The binder in this study, a nanobody, covered a mostly helical surface on a STAS domain-containing protein from Acidobacteriota. Leucine, valine and methionine side chains made much of that surface greasy, with polar residues and exposed backbone among them. All structures and binding effects described here were computed, and none was measured.

Target sequence: MRQKGNTGNLMNVRSRREGNVAVIYAGDYLNKLSGERIERECQNQLDAGCQSLILSFKETQLVNSIGVSILLGVLDAAEKVGATLVFSDLNKANNELFDMLGLSLHVKIMDDEQAAISALQPATIQNHA

Starting nanobody: EVQLVESGGGLVQAGGSLRLSCAASGSISLGDSTRWYRQAPGKQRELVASIIGPSFTGYVDSVKGRFTISRDNAENTLYLQMNSLKPEDTAVYYCWDRKGLFSPDEYWGQGTQVTVSS

Modelled complex:
Amino acid sequence: MRQKGNTGNLMNVRSRREGNVAVIYAGDYLNKLSGERIERECQNQLDAGCQSLILSFKETQLVNSIGVSILLGVLDAAEKVGATLVFSDLNKANNELFDMLGLSLHVKIMDDEQAAISALQPATIQNHA
Amino acid sequence: EVQLVESGGGLVQAGGSLRLSCAASGSISLGDSTRWYRQAPGKQRELVASIIGPSFTGYVDSVKGRFTISRDNAENTLYLQMNSLKPEDTAVYYCWDRKGLFSPDEYWGQGTQVTVSS
């Protein structure tokens, strides 16, 4: 019996599902490598038919220009398939940076994951007993 | 010194159209991030439309579907096509340019007046 190598987790970013919404976590430092991992995960969710994505910056301290450029490509790809991608949980420095870059016209930025999930979830249906 | 020169403003009836142009003077090229802002009398300047790189565009909700930002890199010119103009679009329109996405160097035009009469 051949043993499999344990290599599947080395290239994954952390993500989770909340109903119809996928939450993908940017790591501590958004750069070329982490940006490419995020891009791959976003594409995986889109290919699986997910139409609502959150990129959470809860764990993110720093960003660089290459990482941001990759995310602009991810936003464009999501738009082309009619999916919604929003950002959440920017720290103050990154929020100011993204505002200076003019990203608020290109992506919706929410205060936290809960606000973003609520905005992307279908409306609650009341029971009529 | 880099200078941005807007043109194409004027007086137009509501429902009409105008095309604004912004050309960089001299041998300087438009940068990676370019924008149109506007300032109405008595109001703060507001961002209207943005283009990052060759084609990634964004708009404020009040102009979405009516205004189109574009750039022509061969002519080194930024454009704003404004259709279905409304009196509330009356403002001085400014172009803005930043050489690199993270560059501290940014440049403003002098502005062009757009007046929309009812």

Residues are numbered sequentially along each chain, without an antibody numbering scheme. In the starting model, the nanobody's R35 (CDR1) hydrogen-bonded to the backbone of target M100 and L101, and framework L47 rested on target L105. From CDR2, S50, I52 and F56 gathered around target H106, with F56 also reaching L75. From CDR3, R98 met target M100, the nanobody's L101 met the target's own L101, and F102 lay across target N64, S65, V68, L97 and L101. This nanobody was the first running best. Substitutions always refer to nanobody positions.

With R35->T/F102->R, the nanobody was predicted to bind the target less readily, and it could not be placed reliably. Threonine is probably too short to reach the target backbone as R35 did, while arginine at 102 brought a charge to a largely nonpolar patch. Either could have been responsible.

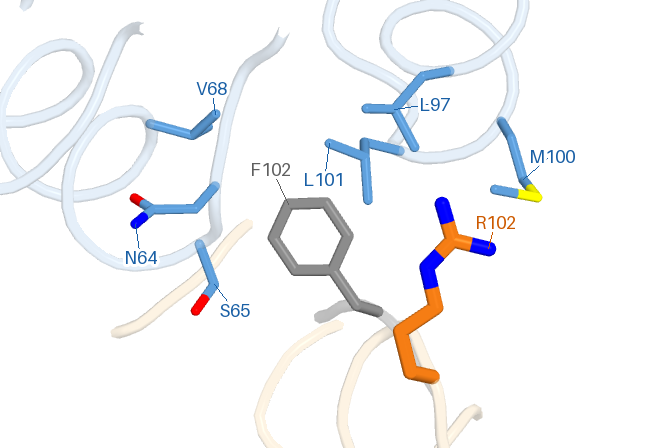
F102->R overlaid on the earlier pose near target V68, L97 and L101, with the old side chain gray, the new one orange and target residues blue. These views use one predicted model apiece and draw its polar contacts as dashes; the text goes by what most predictions agree on, which may be fewer bonds.

The S50->V/L101->F design was classed as strongly affinity-reducing in the prediction. No dependable pose emerged, so only the old contacts offer clues. Valine cannot make the hydrogen bond that S50 made to target H106, and phenylalanine needs more room than the leucine that had sat against target L101.

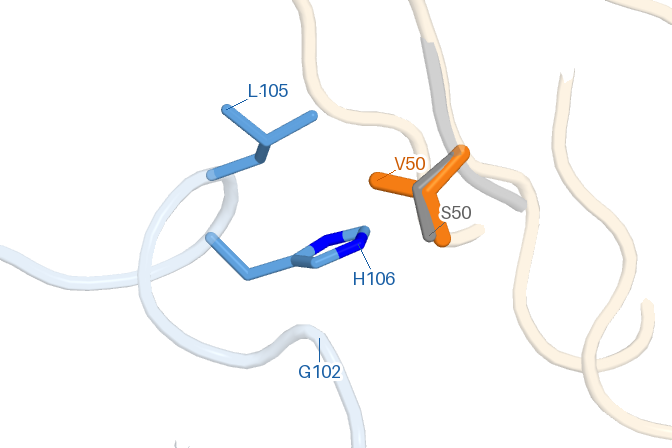
S50->V overlaid on the earlier pose beside target G102, L105 and H106.

Versus the running best, S50->N/G58->T was probably a far weaker binder, and its position was uncertain. Asparagine kept the ability to hydrogen-bond at 50. G58, in CDR2, had only grazed target L105 and H106, and a branched side chain there may have crowded them or strained the nanobody's backbone.

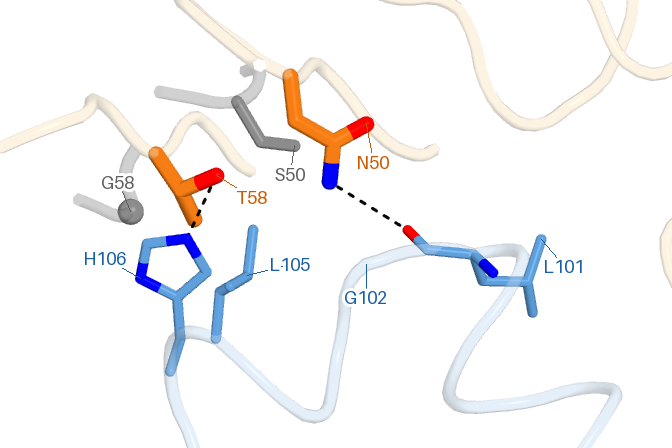
S50->N/G58->T with target L101, G102, L105 and H106.

Carrying G58->S/R98->S, the nanobody was expected to bind much less readily and found no settled pose. R98 had lain along target M100 and hydrogen-bonded to its backbone, which a short serine would struggle to do. The glycine at 58 was also gone, so the cost could not be assigned to one position.

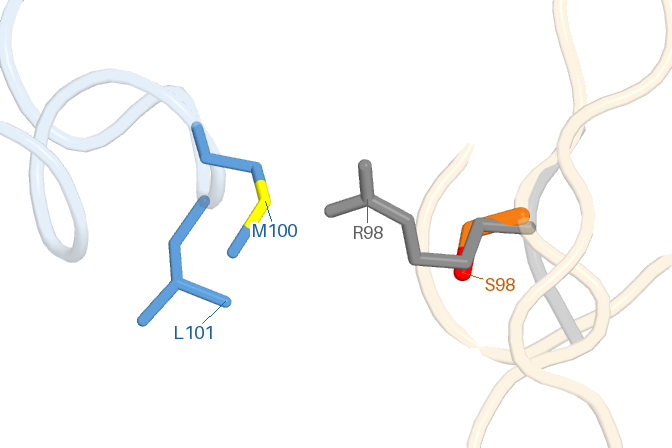
R98->S overlaid on the earlier pose near target M100 and L101.

For Y59->L/F102->E, the computed effect was a large loss of affinity, with no trustworthy placement. Y59, in CDR2, had merely brushed target L105, whereas F102 had covered a broad patch. Burying a charged glutamate among the target's valine and leucines means stripping away its water, which makes it the likelier culprit.

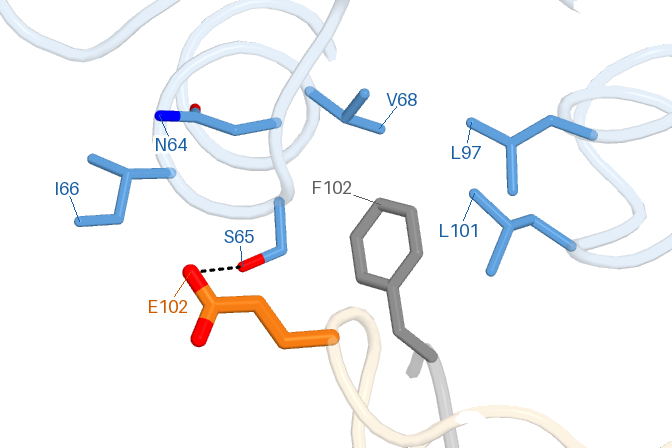
F102->E with target N64, S65, V68, L97 and L101.

Compared with the running best, R98->K/L101->I was predicted to be much weaker, and the complex was poorly defined. Both substitutions look conservative, but lysine lacks arginine's flat, multi-donor tip, and isoleucine branches closer to the backbone than leucine. The fit around target M100 and L101 may have depended on such details.

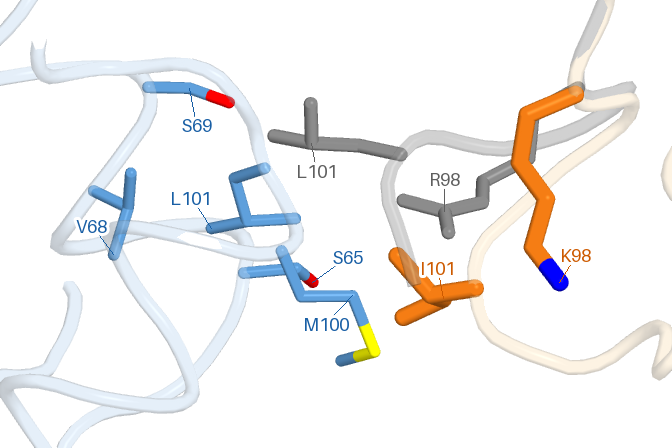
R98->K/L101->I overlaid on the earlier pose near target S65, V68, M100 and L101.

After S50->G/L101->F, the modelled nanobody bound far less readily and had no clear pose. Glycine removed the hydroxyl that had engaged target H106. This design shared both the loss of that hydroxyl and the bulky ring at 101 with the earlier valine design, so the two explanations remained entangled.

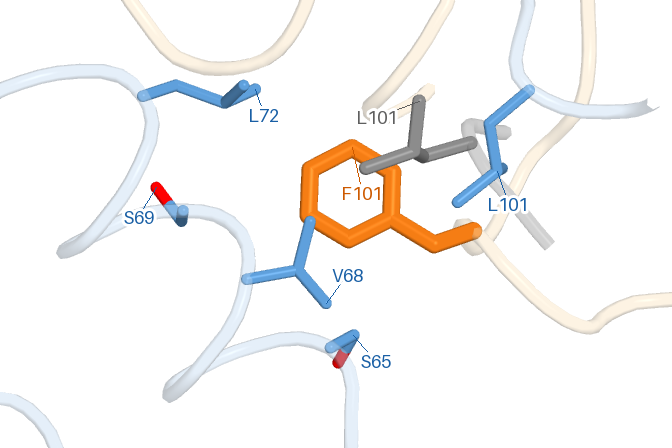
L101->F with target S65, V68, S69, L72 and L101.

The prediction for T57->L/Y59->L was reduced affinity, without a reliable pose. These CDR2 residues had only skimmed target H106 and L105, respectively, and such light contacts do not explain the loss.

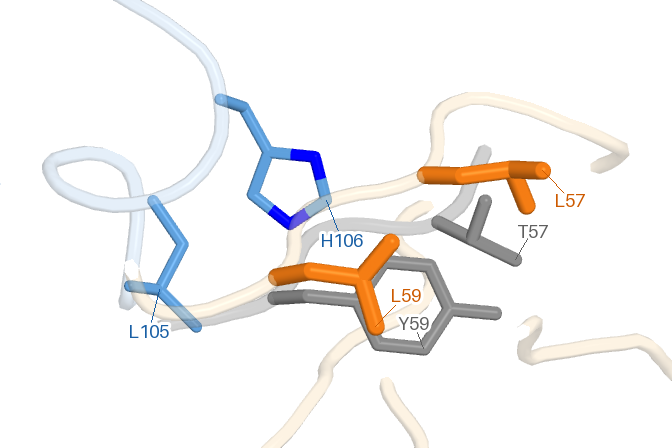
T57->L/Y59->L beside target L105 and H106.

Against the running best, G58->S/F102->L was likely much the weaker binder, and its placement was unresolved. Leucine kept position 102 nonpolar but offers less surface than a ring for covering target V68, L97 and L101. Adding a side chain at 58, next to target L105 and H106, may also have contributed.

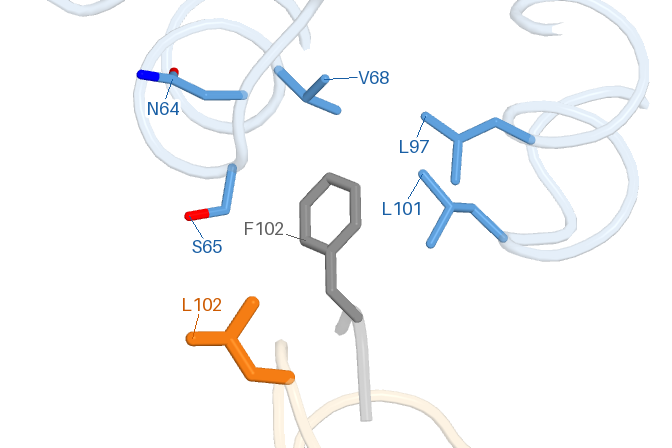
F102->L overlaid on the earlier pose among target N64, S65, V68, L97 and L101.

With R35->Q/G58->T, the nanobody was predicted to bind far less readily and could not be positioned with confidence. Glutamine can donate hydrogen bonds, but it is shorter than arginine and uncharged. It may have been a poor partner for the backbone of target M100 and L101, where a helix ends and leaves carbonyl oxygens available. The threonine at 58 again clouded the reading.

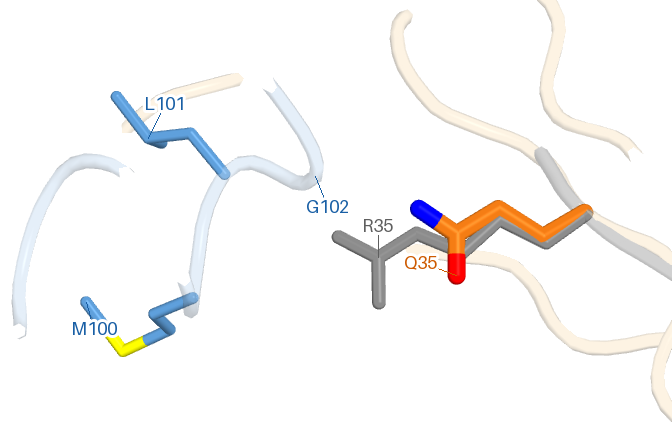
R35->Q overlaid on the earlier pose near target M100, L101 and G102.

The I51->L/K99->Q design was classed as affinity-enhancing in the prediction and became the running best. Neither original residue had touched the target consistently. Afterward, L51 in CDR2 just brushed target H106, and Q99 in CDR3 still made no lasting contact. Elsewhere, the nanobody's I52 gained contact with target L72, and F56 with target D76. The benefit was plausibly indirect, through a reseating of CDR2.

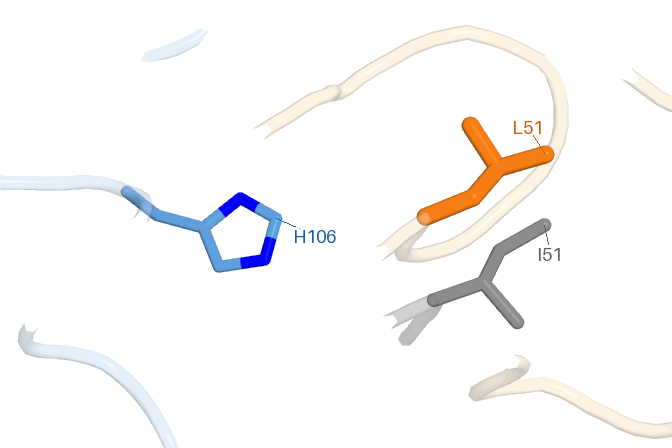
I51->L near target H106.

Versus this new running best, S50->N/G53->L was probably a far weaker binder, with no dependable pose. S50 had been hydrogen-bonded to target H106, while G53 had made no regular contact. Both CDR2 residues grew larger, which the loop may not have accommodated in this sequence, but the contacts do not settle the cause.

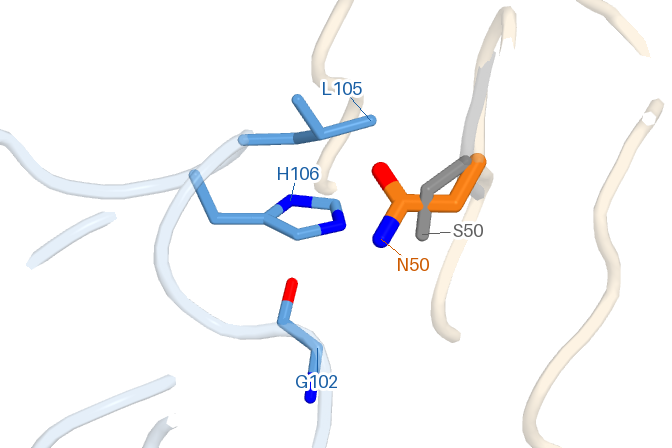
S50->N overlaid on the earlier pose beside target G102, L105 and H106.

Bearing I52->L/F102->L, the nanobody was expected to bind much less readily, and its pose was uncertain. I52 had spanned target L72 and H106, and F102 had covered target S65, V68 and L101. Both sites stayed hydrophobic, so any penalty probably came from shape or size.

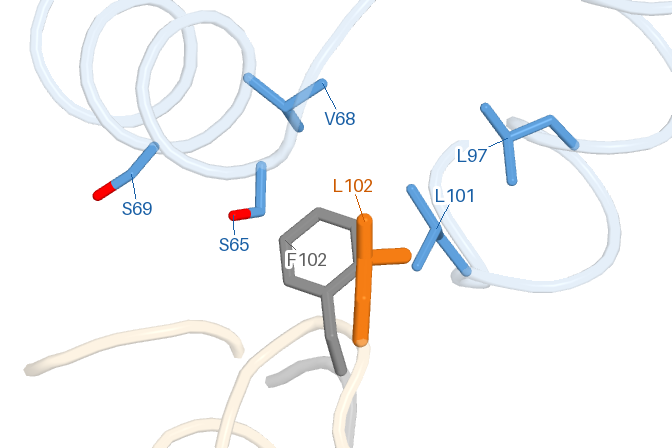
F102->L with target S65, V68, S69, L97 and L101.

For G53->L/P54->G, the computed effect was a large gain in affinity, and this design became the running best. Neither position had held the target before. Now L53 lay against target S69, while G54 stayed clear. The nanobody's F56 left target L75 and H106 and picked up G73, and R98 regained its hydrogen bond to the backbone of target M100. Exchanging rigid proline for flexible glycine may have let the loop present the leucine to the helix, although neither substitution was tested alone.

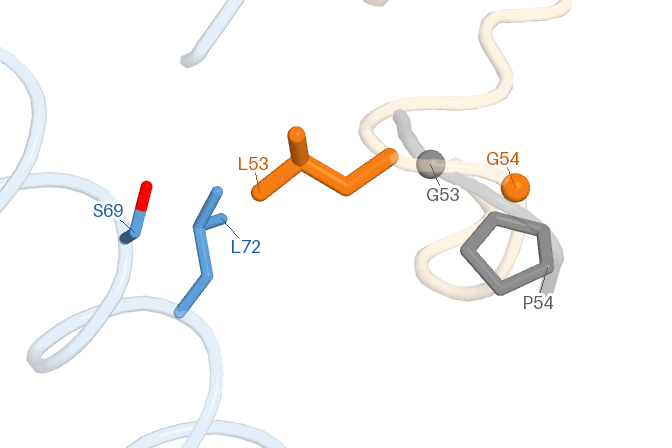
G53->L/P54->G near target S69 and L72, with the previous nanobody overlaid on the new pose.

Relative to that running best, S50->L/F102->Q was predicted to be far weaker and gave no reliable placement. Leucine could not keep the hydrogen bond to target H106, and glutamine put a polar amide where the ring had covered target V68, L97 and L101. Each site thus received a side chain of the opposite character.

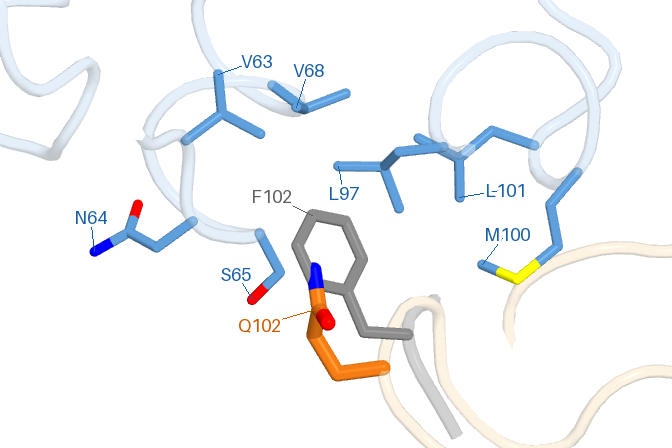
F102->Q overlaid on the earlier pose among target N64, S65, V68, L97 and L101.

With T57->H/R98->Y, the modelled nanobody bound less readily, and its pose shifted. T57 had made a backbone hydrogen bond with target H106, but H57 made no lasting contact. Y98 leaned on target M100 and L101 without arginine's hydrogen bond. The nanobody's S33 gained contact with target L101, including a bond to its backbone, while R35 traded the backbone of target L101 for that of D99. I52 came away from target H106, and F56 from G73. The new contacts apparently did not repay the loosening of CDR2.

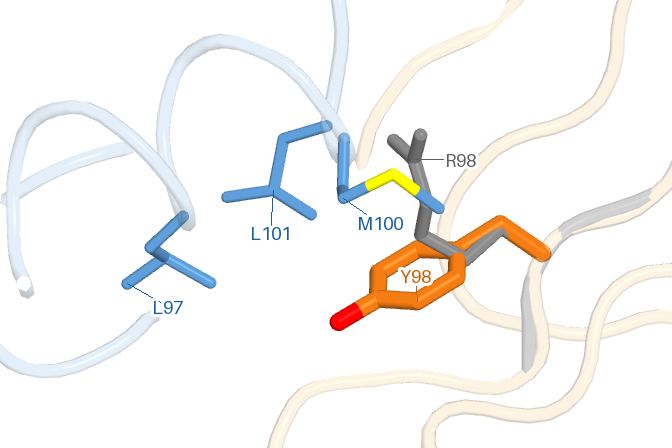
R98->Y near target L97, M100 and L101, with the previous nanobody overlaid on the new pose.

Tried on the current running best, I52->L/F102->L was classed as affinity-reducing in the prediction, and this time a pose could be read. L52 kept isoleucine's contacts with target L72 and H106. L102 still reached target S65, L97 and L101 but lost N64 and V68, suggesting that leucine was too small to replace the ring.

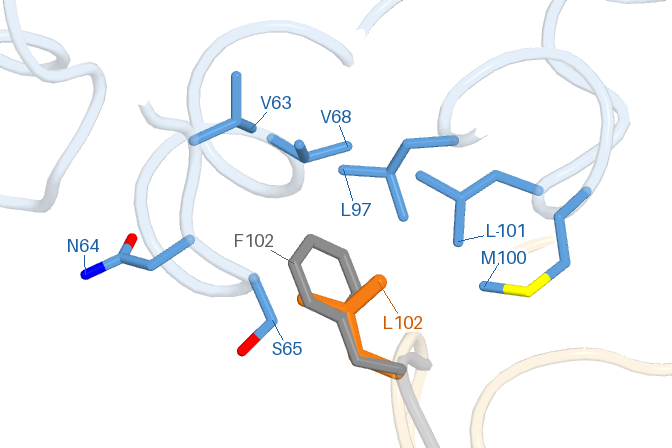
F102->L among target N64, S65, V68, L97 and L101.

Versus the running best, S50->N/I52->L was probably the stronger binder, and it was kept. N50 preserved the hydrogen bond to target H106, added one to the backbone of target G102, and rested against target L105 and H106. L52 still spanned target L72 and H106. Nearby, L53 gained contact with target L72, while the nanobody's L101 lost touch with target S65. Asparagine's longer polar side chain offers a plausible reason for the gain. However, it had appeared earlier in much poorer designs, so any benefit presumably depended on the surrounding loop.

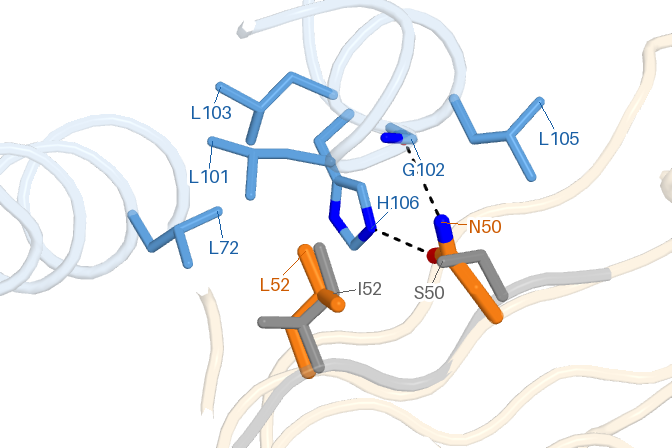
S50->N/I52->L with target L72, G102, L105 and H106.

This design was the best overall, with a confidently modelled interface and predicted binding far better than at the start. It carried S50->N/I51->L/I52->L/G53->L/P54->G/K99->Q.

Final nanobody: EVQLVESGGGLVQAGGSLRLSCAASGSISLGDSTRWYRQAPGKQRELVANLLLGSFTGYVDSVKGRFTISRDNAENTLYLQMNSLKPEDTAVYYCWDRQGLFSPDEYWGQGTQVTVSS

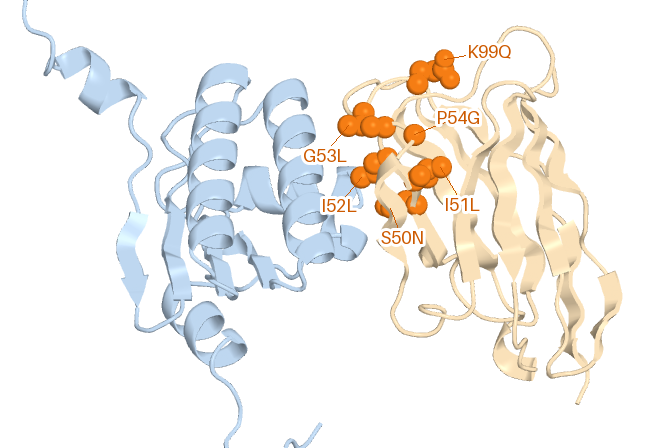
The whole final complex, with the target pale blue, the nanobody pale orange and side chains that differ from the start as orange spheres.

For this target, the predictions favor a large aromatic side chain at nanobody position 102, covering target N64, S65, V68, L97 and L101. They favor arginine at 35 to hydrogen-bond with the backbone of target M100 and L101, and arginine at 98 to lie along M100. Position 50 appears to need a compact polar residue that can bond to target H106, with framework L47 resting on nearby L105. Along the target helix from S69 to D76, the favored arrangement is hydrophobic: leucines at 52 and 53 and phenylalanine at 56, with glycine at 54.

The predictions disfavor charged, polar or smaller residues at 102, glycine or nonpolar residues at 50, replacing either arginine, and adding a side chain at 58. Designs that altered nanobody T57, Y59 or L101 also fared worse. Because every substitution was tested with a partner, these preferences are inferences from recurring patterns and modelled contacts.